# Side-chain changes in a minibinder against GDP-mannose pyrophosphatase

Our target was a bacterial GDP-mannose pyrophosphatase.

Target sequence: MSPTRSWKDLEEETVFSVPFVSISRTHSVRDGDGRRARFYRLHFPDWANIFAITPEDEVVFVHQFRQGVMEYTLELPGGVMEPGEDPLEGARRELVEETGYTSDEWITLGPVYPNPAIQDNRCTTFIARNARLTHPTAFDTDEELEIETIPLAQVAERTLHGQVTNAVIVAGLARALAELGVLNQRR

Starting binder sequence: NPELEIDLVQAMLVTALQTPEDNEDDVTVTVVDANDGDDILSRTLNKEETDLLRDVARSLLRQAFGQ

Co-folded model of the target and the binder:
């Protein structure tokens, strides 16, 4: 088995920042041969998304406009954690803010790195069981997120056939469906 | 708005890559929340900042794609 070449940071310096996002520059050395190189690292807040399933076995989705592709994409509700926020409490907050749904029964799944080559944040998927619409979605605001509920039995097939195109969401769906024992279910 | 700051930083990196190295003018980058059109964030970059972000963006591309 060949040794894995890894790097150590000798120095790290913030070279650009705004209140919640920063860029650092590292001076790093590679194990094994001592090669030195400069890298950059994006420091983003952590994310969460929520697989919210209703008592009627429907999963709550949102349509999100994504500027990078200029399309609405079908996604799990979710968002960015606030500084110092417990990830579960952030997930509860995002679910109710975006959809009006709440739940008292939560399961934490493993995180993913959205882009580990260049950024250090995690995205954690949560399952919210027995989710119910408890806050008015017709709140008198200009918030534009369209909500779609999809029967649980259809979620795997829709994911497989490319109806969900955000890689972080696909990863969360795969984990949630596997946890619920329905990953290979098709209709 | 941390989500908009993510968008801003990404837009600044792209803009810096597209700005010629001999450009001496300030460059303004603006992002808006596509789902809430009233939420806007803008940053003006001087030449030093543009040159820095161009170097950052080139390095990040090499890191991401293994070139």
């Amino acid at each position: 088995m060949s040794p894995t070449r890894s790097w150590k940071d000798l120095e790290e310096e913030t070279v650009f920042s705004v209140p919640f996002v920063s860029i650092s520059r590292t001076h790093s050395v590679r194990d094994g041969d001592g090669r030195r190189a400069r890298f950059y690292r994006l420091h983003f807040p952590d994310w969460a998304n929520i697989f919210a399933i209703t008592p009627e076995d429907e999963v709550v989705f949102v349509h999100q406009f994504r500027q990078g592709v200029m399309e609405y994409t079908l996604e799990l509700p979710g968002g960015v954690m606030e500084p110092g926020e417990d990830p579960l409490e952030g997930a509860r907050r995002e679910l109710v803010e975006e959809t009006g749904y709440t739940s008292d029964e939560w399961i934490t799944l493993g995180p993913v790195y959205p882009n580990p080559a260049i950024q250090d944040n995690r995205c954690t998927t949560f399952i919210a069981r027995n989710a119910r619409l408890t806050h008015p979605t017709a709140f008198d605001t200009d918030e534009e997120l369209e909500i779609e509920t999809i029967p649980l039995a259809q979620v795997a097939e829709r994911t497989l056939h490319g109806q969900v195109t955000n890689a972080v969401i696909v990863a969360g769906l795969a984990r949630a469906l596997a946890e619920l024992g329905v990953l290979n279910q098709r209709r | 708005n941390p989500e908009l700051e993510i968008d801003l930083v990404q837009a600044m990196l792209v803009t810096a890559l597209q700005t010629p190295e001999d450009n001496e003018d300030d460059v303004t980058v603006t992002v808006v929340d596509a789902n809430d059109g009233d939420d806007i964030l803008s940053r003006t970059l001087n030449k030093e900042e543009t040159d820095l972000l161009r170097d950052v963006a080139r390095s990040l591309l090499r890191q991401a794609f293994g070139q």

Every structure and outcome here was predicted, and none was measured.

## 1. Binder positions 5, 59 and 63

The starting binder was our first template. For glutamate 5 to aspartate, serine 59 to glutamate and glutamine 63 to glycine, the predicted binding verdict was neutral.

Glu5 had hydrogen-bonded to the target backbone at Phe20 and Val21, and the shorter aspartate kept only the first bond. Glycine gave up both backbone bonds from Gln63, to target Tyr40 and Ala117, while Glu59 still rested on that tyrosine. Those lost bonds were perhaps dispensable, or offset elsewhere. The template stayed.

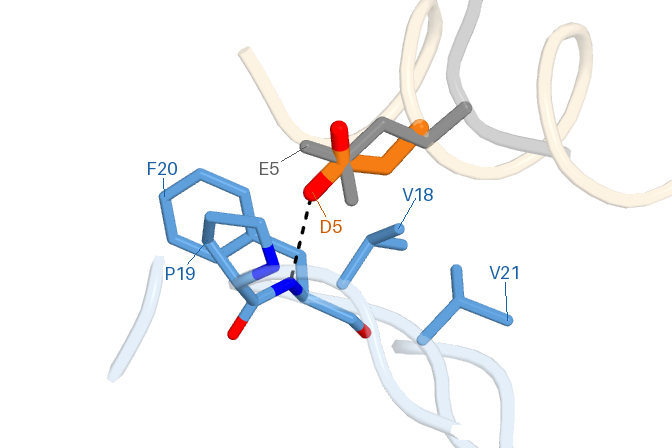
Glutamate 5 to aspartate beside target Val18, Pro19, Phe20 and Val21, with the old side chain gray, the new one orange and target residues blue. Here and below, any dashes link polar atoms that lie close in one sampled model; the text goes by what most predictions agree on, which may be fewer bonds.

## 2. Binder positions 43 and 56

Arginine 43 to phenylalanine with valine 56 to serine, compared with the template, was predicted to reduce affinity.

Phe43 lay against target Phe16, as the arginine had. Val56, in the second helix, had touched target Ile23 and Tyr40, but serine reached only the tyrosine. A small polar group probably covered this greasy patch poorly. We kept neither change.

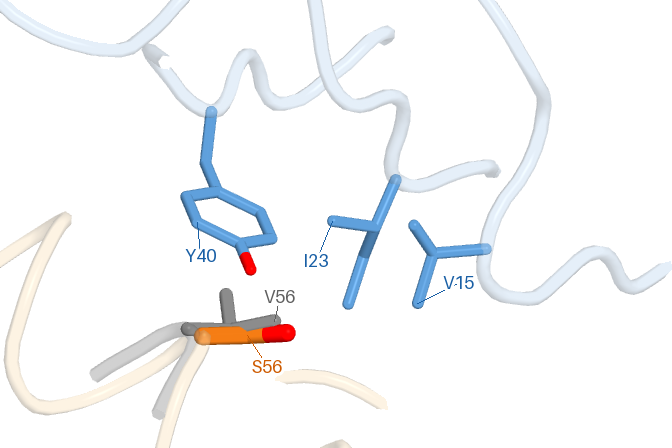
Valine 56 to serine near target Val15, Ile23 and Tyr40.

## 3. Binder positions 53, 56 and 60

Leucine 53 to valine, valine 56 to threonine and leucine 60 to valine versus the template: far weaker predicted binding.

No reliable complex emerged. In the template, Leu53 grazed target Ile23, Val56 sat against it, and Leu60 bridged target Tyr40, Leu42 and Ile118. Shortening two leucines and adding a hydroxyl may have eroded this hydrophobic face, and the mutant was dropped.

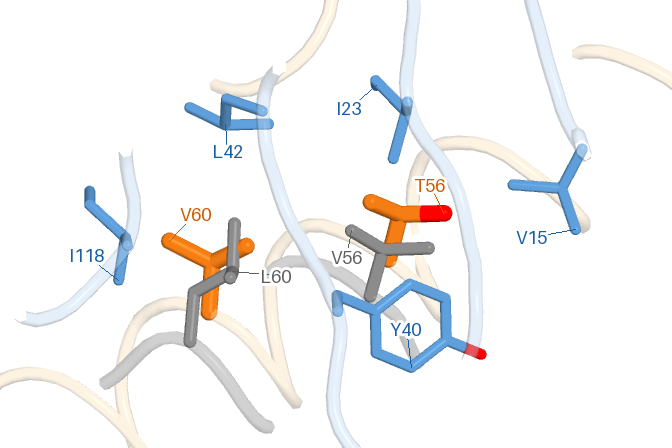
Leucine 60 to valine and valine 56 to threonine by target Ile23, Tyr40, Leu42 and Ile118.

## 4. Binder positions 6, 9 and 35

With isoleucine 6 to valine, valine 9 to phenylalanine and asparagine 35 to valine, the modelled binder was much looser than the template.

Its placement was uncertain, so we had only the old contacts. Ile6 had met target Phe44 and Pro45, Val9 had nestled against target Val21 and Ile23, and Asn35 had bonded to the target backbone at Phe65. A ring may have crowded position 9, though any of the three could have mattered. None was retained.

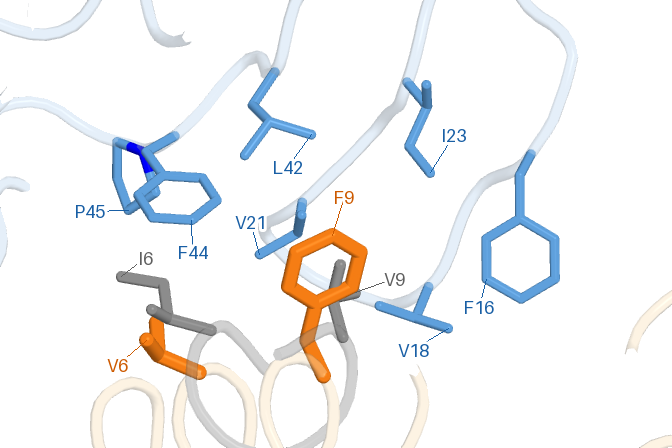
Valine 9 to phenylalanine and isoleucine 6 to valine near target Val21, Ile23, Phe44 and Pro45.

## 5. Binder positions 6 and 64

Assessed for target binding, the mutant with isoleucine 6 to alanine and alanine 64 to proline was expected to hold less strongly than the template.

Ala6 still touched target Phe44 but fell short of Pro45. Pro64 made closer contact with target Ala117 and Ile118, yet proline lacks the backbone hydrogen that helices depend on. Lost packing and helix strain were both plausible costs. The template stood.

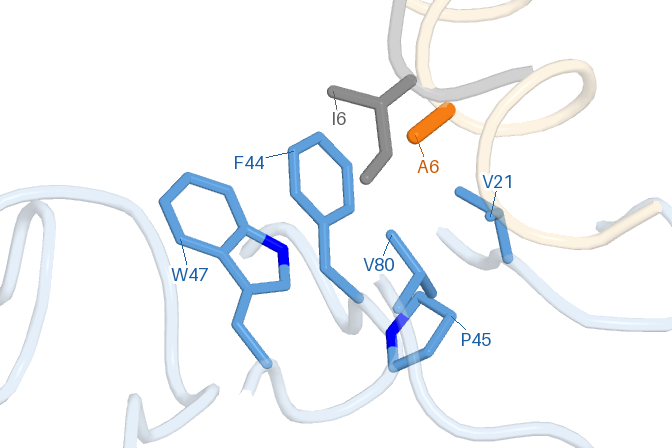
Isoleucine 6 to alanine beside target Phe44 and Pro45.

## 6. Binder positions 6, 13 and 60

For isoleucine 6 to lysine, leucine 13 to methionine and leucine 60 to arginine, the computed binding verdict was unfavorable.

Lys6 lost target Pro45, and Arg60 lost target Tyr40 and Leu42. Met13 only brushed that leucine, like its predecessor, and binder Glu5 shed its backbone bonds. Burying charges on nonpolar surfaces means stripping away their water, a likely penalty here. We set the mutant aside.

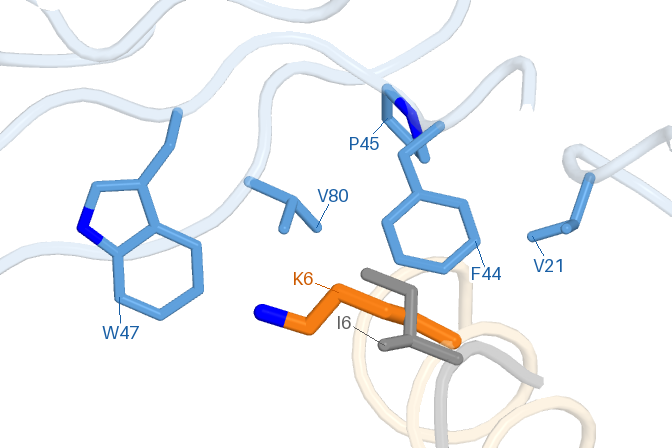
Isoleucine 6 to lysine near target Val21, Phe44 and Pro45.

## 7. Binder positions 2 and 63

Proline 2 to tryptophan with glutamine 63 to aspartate was predicted to lower affinity relative to the template.

Trp2 kept target Phe20 and Val80 and added Glu82 and Pro83. Asp63 lost the glutamine's backbone bonds, but so had glycine without an evident net cost. The added charge, or binder Val9 slipping off target Ile23, may have mattered more. Neither change went forward.

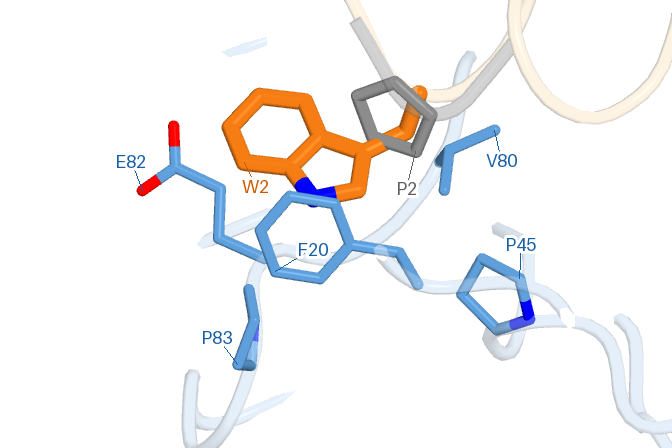
Proline 2 to tryptophan by target Phe20, Val80, Glu82 and Pro83.

## 8. Binder positions 12, 52 and 59

Methionine 12 to lysine, leucine 52 to tyrosine and serine 59 to tryptophan versus the template: much weaker in prediction.

The binder found no dependable position. Met12 had covered target Phe16, Leu52 had skimmed target Val15 and Tyr40, and Ser59 had lain against that tyrosine. Two bulky rings there, plus a charge beside the phenylalanine, may have been too much. The template remained.

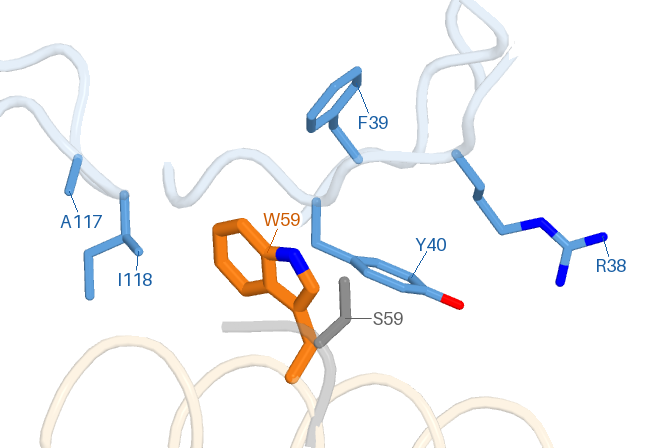
Serine 59 to tryptophan near target Arg38, Phe39 and Tyr40.

## 9. Binder positions 5 and 60

With glutamate 5 to leucine and leucine 60 to valine, the modelled binder was likely looser than the template.

Leu5 lay along target Val18, Pro19 and Phe20, without the glutamate's hydrogen bonds. Val60 kept target Ile118 but no longer reached Tyr40 or Leu42, suggesting that it was too short to span the patch. We discarded both changes.

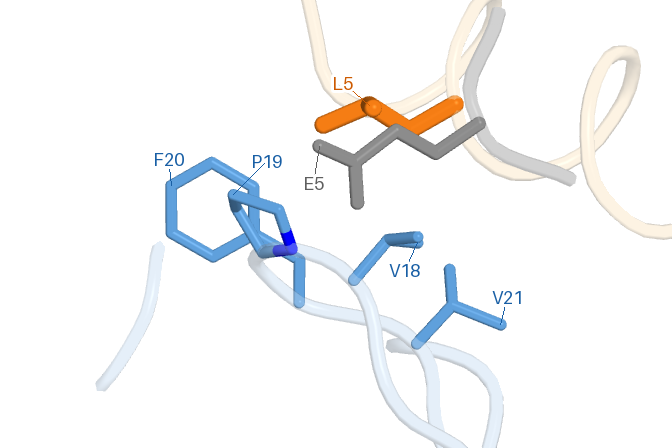
Glutamate 5 to leucine beside target Val18, Pro19, Phe20 and Val21.

## 10. Binder positions 5, 13 and 63

The mutant carrying glutamate 5 to threonine, leucine 13 to isoleucine and glutamine 63 to leucine was expected to bind far less strongly than the template.

No trustworthy arrangement was found. The changes replaced both side chains that had bonded to the target backbone from the helices. Threonine and isoleucine also branch near the main chain, which can destabilize a helix. The cause stayed unresolved, and we kept the template.

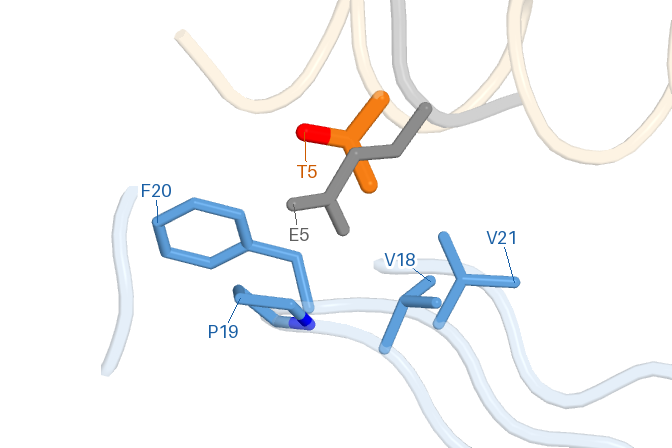
Glutamate 5 to threonine near target Val18, Pro19, Phe20 and Val21.

## 11. Binder positions 64 and 65

For alanine 64 to glutamine and phenylalanine 65 to tyrosine, the predicted binding verdict was favorable.

Ala64 had only grazed target Ala117 and Ile118, whereas glutamine reached out and hydrogen-bonded to target Asn115. Binder position 65 had no consistent contact either way, and the binder loop at Ala34 and Asn35 lost contacts. The new bond was the likeliest benefit, although it was never tested alone. This mutant became the template.

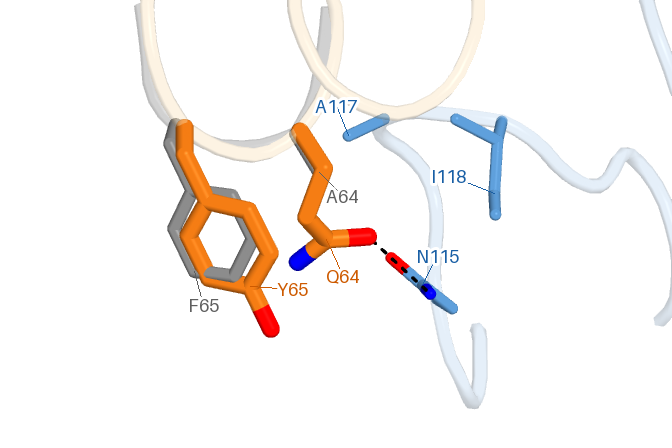
Alanine 64 to glutamine and phenylalanine 65 to tyrosine with target Asn115, Ala117 and Ile118.

## 12. Binder positions 3, 6 and 56

Glutamate 3 to aspartate, isoleucine 6 to leucine and valine 56 to glutamate were together predicted to cut affinity sharply from the template's.

The complex could not be modelled with confidence. Glu3 had sat near the like-charged target Glu94, and aspartate preserved that charge. Leucine reshaped the side chain facing target Phe44, while Glu56 put a charge where valine had met target Ile23, plausibly the harshest change. None was kept.

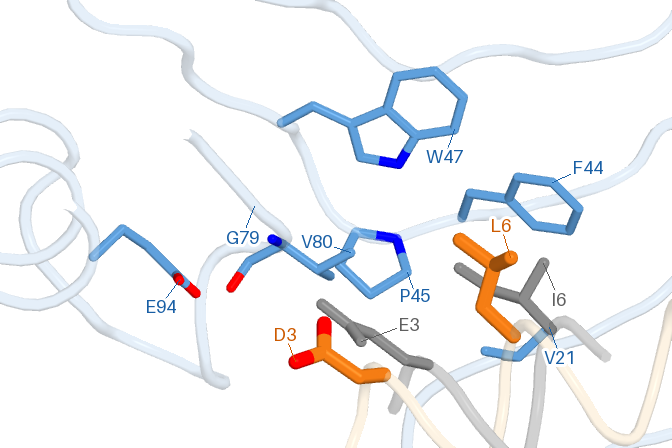
Isoleucine 6 to leucine and glutamate 3 to aspartate near target Phe44, Pro45, Val80 and Glu94.

## 13. Binder positions 12, 40 and 43

Methionine 12 to leucine, isoleucine 40 to arginine and arginine 43 to glutamate versus the template: about equivalent in predicted binding.

Leu12 took over the methionine's hydrophobic contact with target Phe16. Glu43 largely withdrew from that ring, and binder position 40 had no lasting contact before or after. These two strand positions seemed tolerant, and the template stayed.

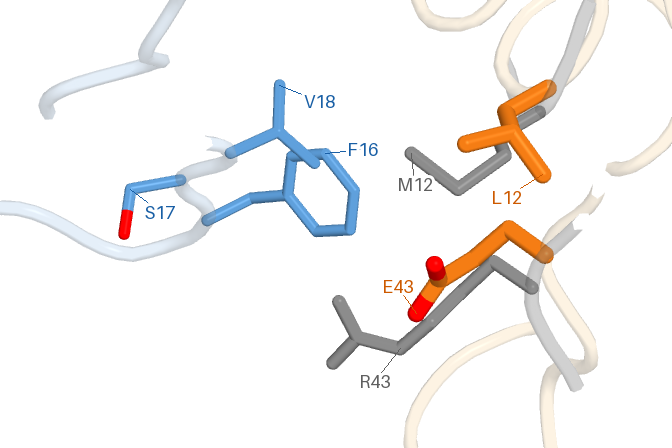
Arginine 43 to glutamate and methionine 12 to leucine beside target Phe16, Ser17 and Val18.

## 14. Binder positions 3, 13 and 36

With glutamate 3 to alanine, leucine 13 to methionine and aspartate 36 to tyrosine, the modelled binder was likely tighter than the template.

Ala3 kept target Val80 while removing the charge near target Glu94. Met13 now settled against target Leu42. Tyr36 met target Glu143 and Leu145, where aspartate had made no stable contact. Less repulsion and more packing may both have helped, even as binder Glu5 lost its backbone bonds. All three changes entered the template.

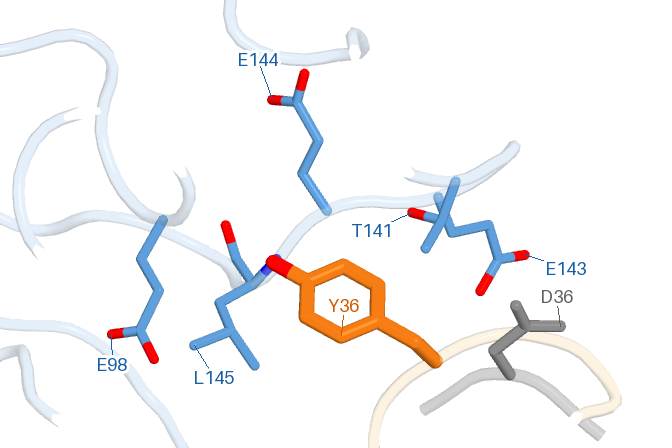
Aspartate 36 to tyrosine near target Glu143 and Leu145, with the old binder laid onto the new pose.

## 15. Binder positions 13, 36 and 55

The mutant with methionine 13 to isoleucine, tyrosine 36 to arginine and aspartate 55 to tyrosine was expected to bind less strongly than the template.

Ile13 only skimmed target Leu42, and Arg36 only skimmed target Thr141 and Glu143. Tyr55 gained contact with target Tyr40, but binder Leu52 left target Val15 and Phe16. Looser hydrophobic packing was a possible explanation. The template was unchanged.

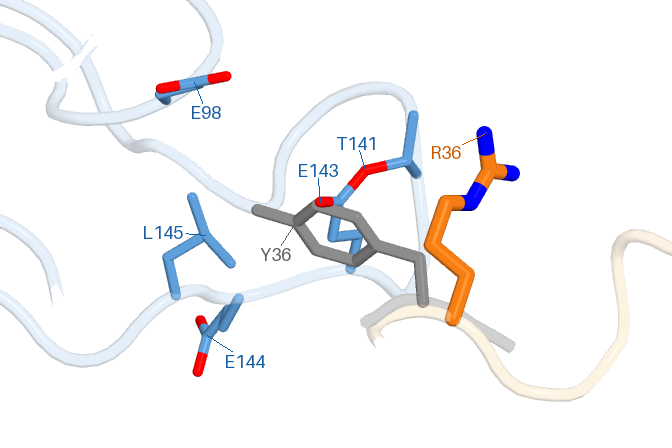
Tyrosine 36 to arginine near target Thr141, Glu143 and Leu145.

## 16. Binder positions 43, 55 and 60

For arginine 43 to tyrosine, aspartate 55 to serine and leucine 60 to isoleucine, the computed binding verdict was strongly unfavorable.

Tyr43 added target Val18 to its Phe16 contact, Ser55 grazed target Tyr40 as before, and Ile60 retained all three of leucine's partners. Binder Val9 and Leu52 each lost a contact, while Glu5 regained its backbone bonds. The contacts did not explain so large a drop. We dropped the mutant.

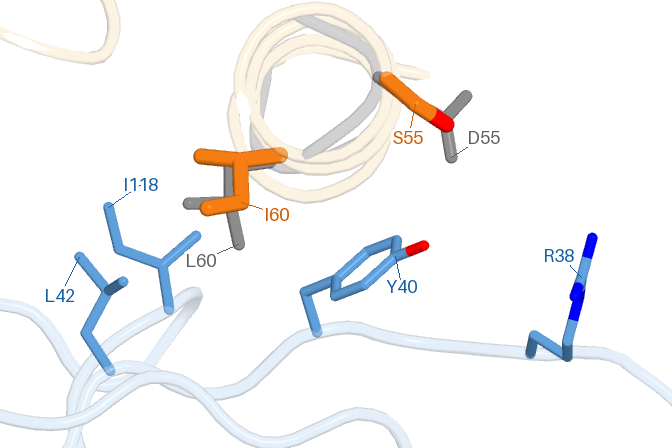
Leucine 60 to isoleucine and aspartate 55 to serine by target Arg38, Tyr40, Leu42 and Ile118.

## 17. Binder positions 5, 35 and 36

Glutamate 5 to tyrosine, asparagine 35 to arginine and tyrosine 36 to arginine, compared with the template, were predicted to enhance affinity.

Tyr5 spread across target Val18, Pro19 and Phe20. Arg35 exchanged the asparagine's contacts around target Phe65 for a salt bridge with target Glu98. Arg36 merely brushed target Asp142 and Glu143, and had also appeared in mutant 15, so the ring and the salt bridge were likelier contributors. This became the template.

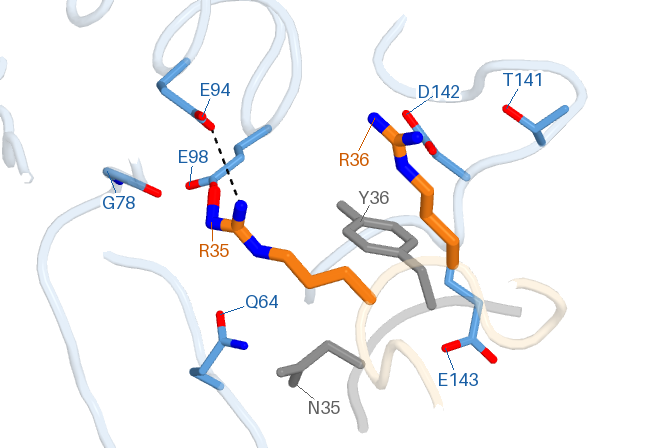
Asparagine 35 to arginine and tyrosine 36 to arginine near target Glu98, Asp142 and Glu143.

## 18. Binder positions 1, 3 and 36

Asparagine 1 to glutamine, alanine 3 to glycine and arginine 36 to tyrosine versus the template: roughly equivalent predicted binding.

Position 1 still grazed target Phe20, Gly3 eased away from target Val80, and Tyr36 found no steady partner. These peripheral contacts apparently contributed little, and we kept the template.

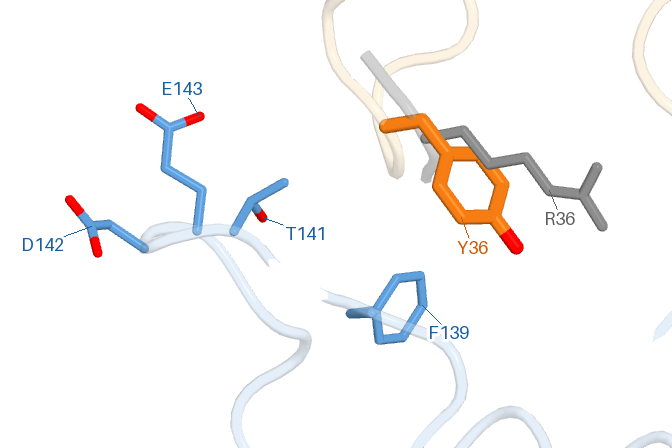
Arginine 36 to tyrosine near target Thr141, Asp142 and Glu143.

## What the predictions favored

The best design was mutant 17, with a confidently modelled interface and far better predicted binding than the start. It carried Ala3, Tyr5, Met13, Arg35, Arg36, Gln64 and Tyr65.

Final binder sequence: NPALYIDLVQAMMVTALQTPEDNEDDVTVTVVDARRGDDILSRTLNKEETDLLRDVARSLLRQQYGQ

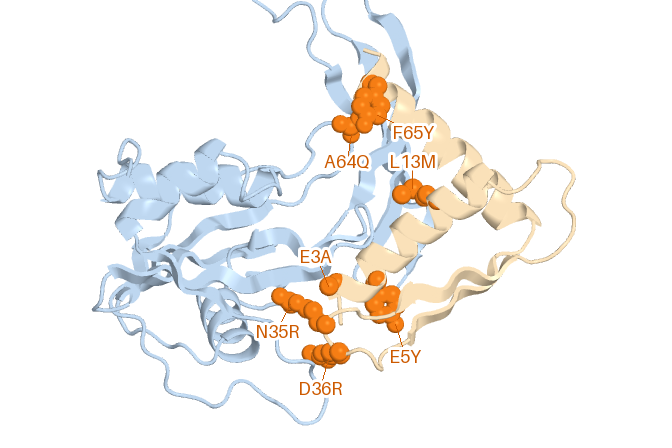
The final complex, with the target pale blue, the binder pale orange and side chains that differ from the start as orange spheres.

Above all, the predictions favored a close-fitting hydrophobic face: binder Ile6 on target Phe44 and Pro45, Val9 on Val21, Val56 on Ile23 and Tyr40, and Leu60 across Tyr40, Leu42 and Ile118. Every mutant that altered one of these four fared worse, though always with other changes present.

Around that core, they favored an aromatic ring at binder position 5, methionine or leucine at 12, methionine at 13 and a small, uncharged residue at 3. The preferred polar partners were binder Arg35 for target Glu98 and binder Gln64 for target Asn115. Binder Asp55 also paired with target Arg38 in the final model, while position 36 accepted arginine or tyrosine.

The predictions argued against charged, polar or shorter side chains in the core, against bulky rings at 9, 52 and 59, and against assuming that leucine and isoleucine were interchangeable.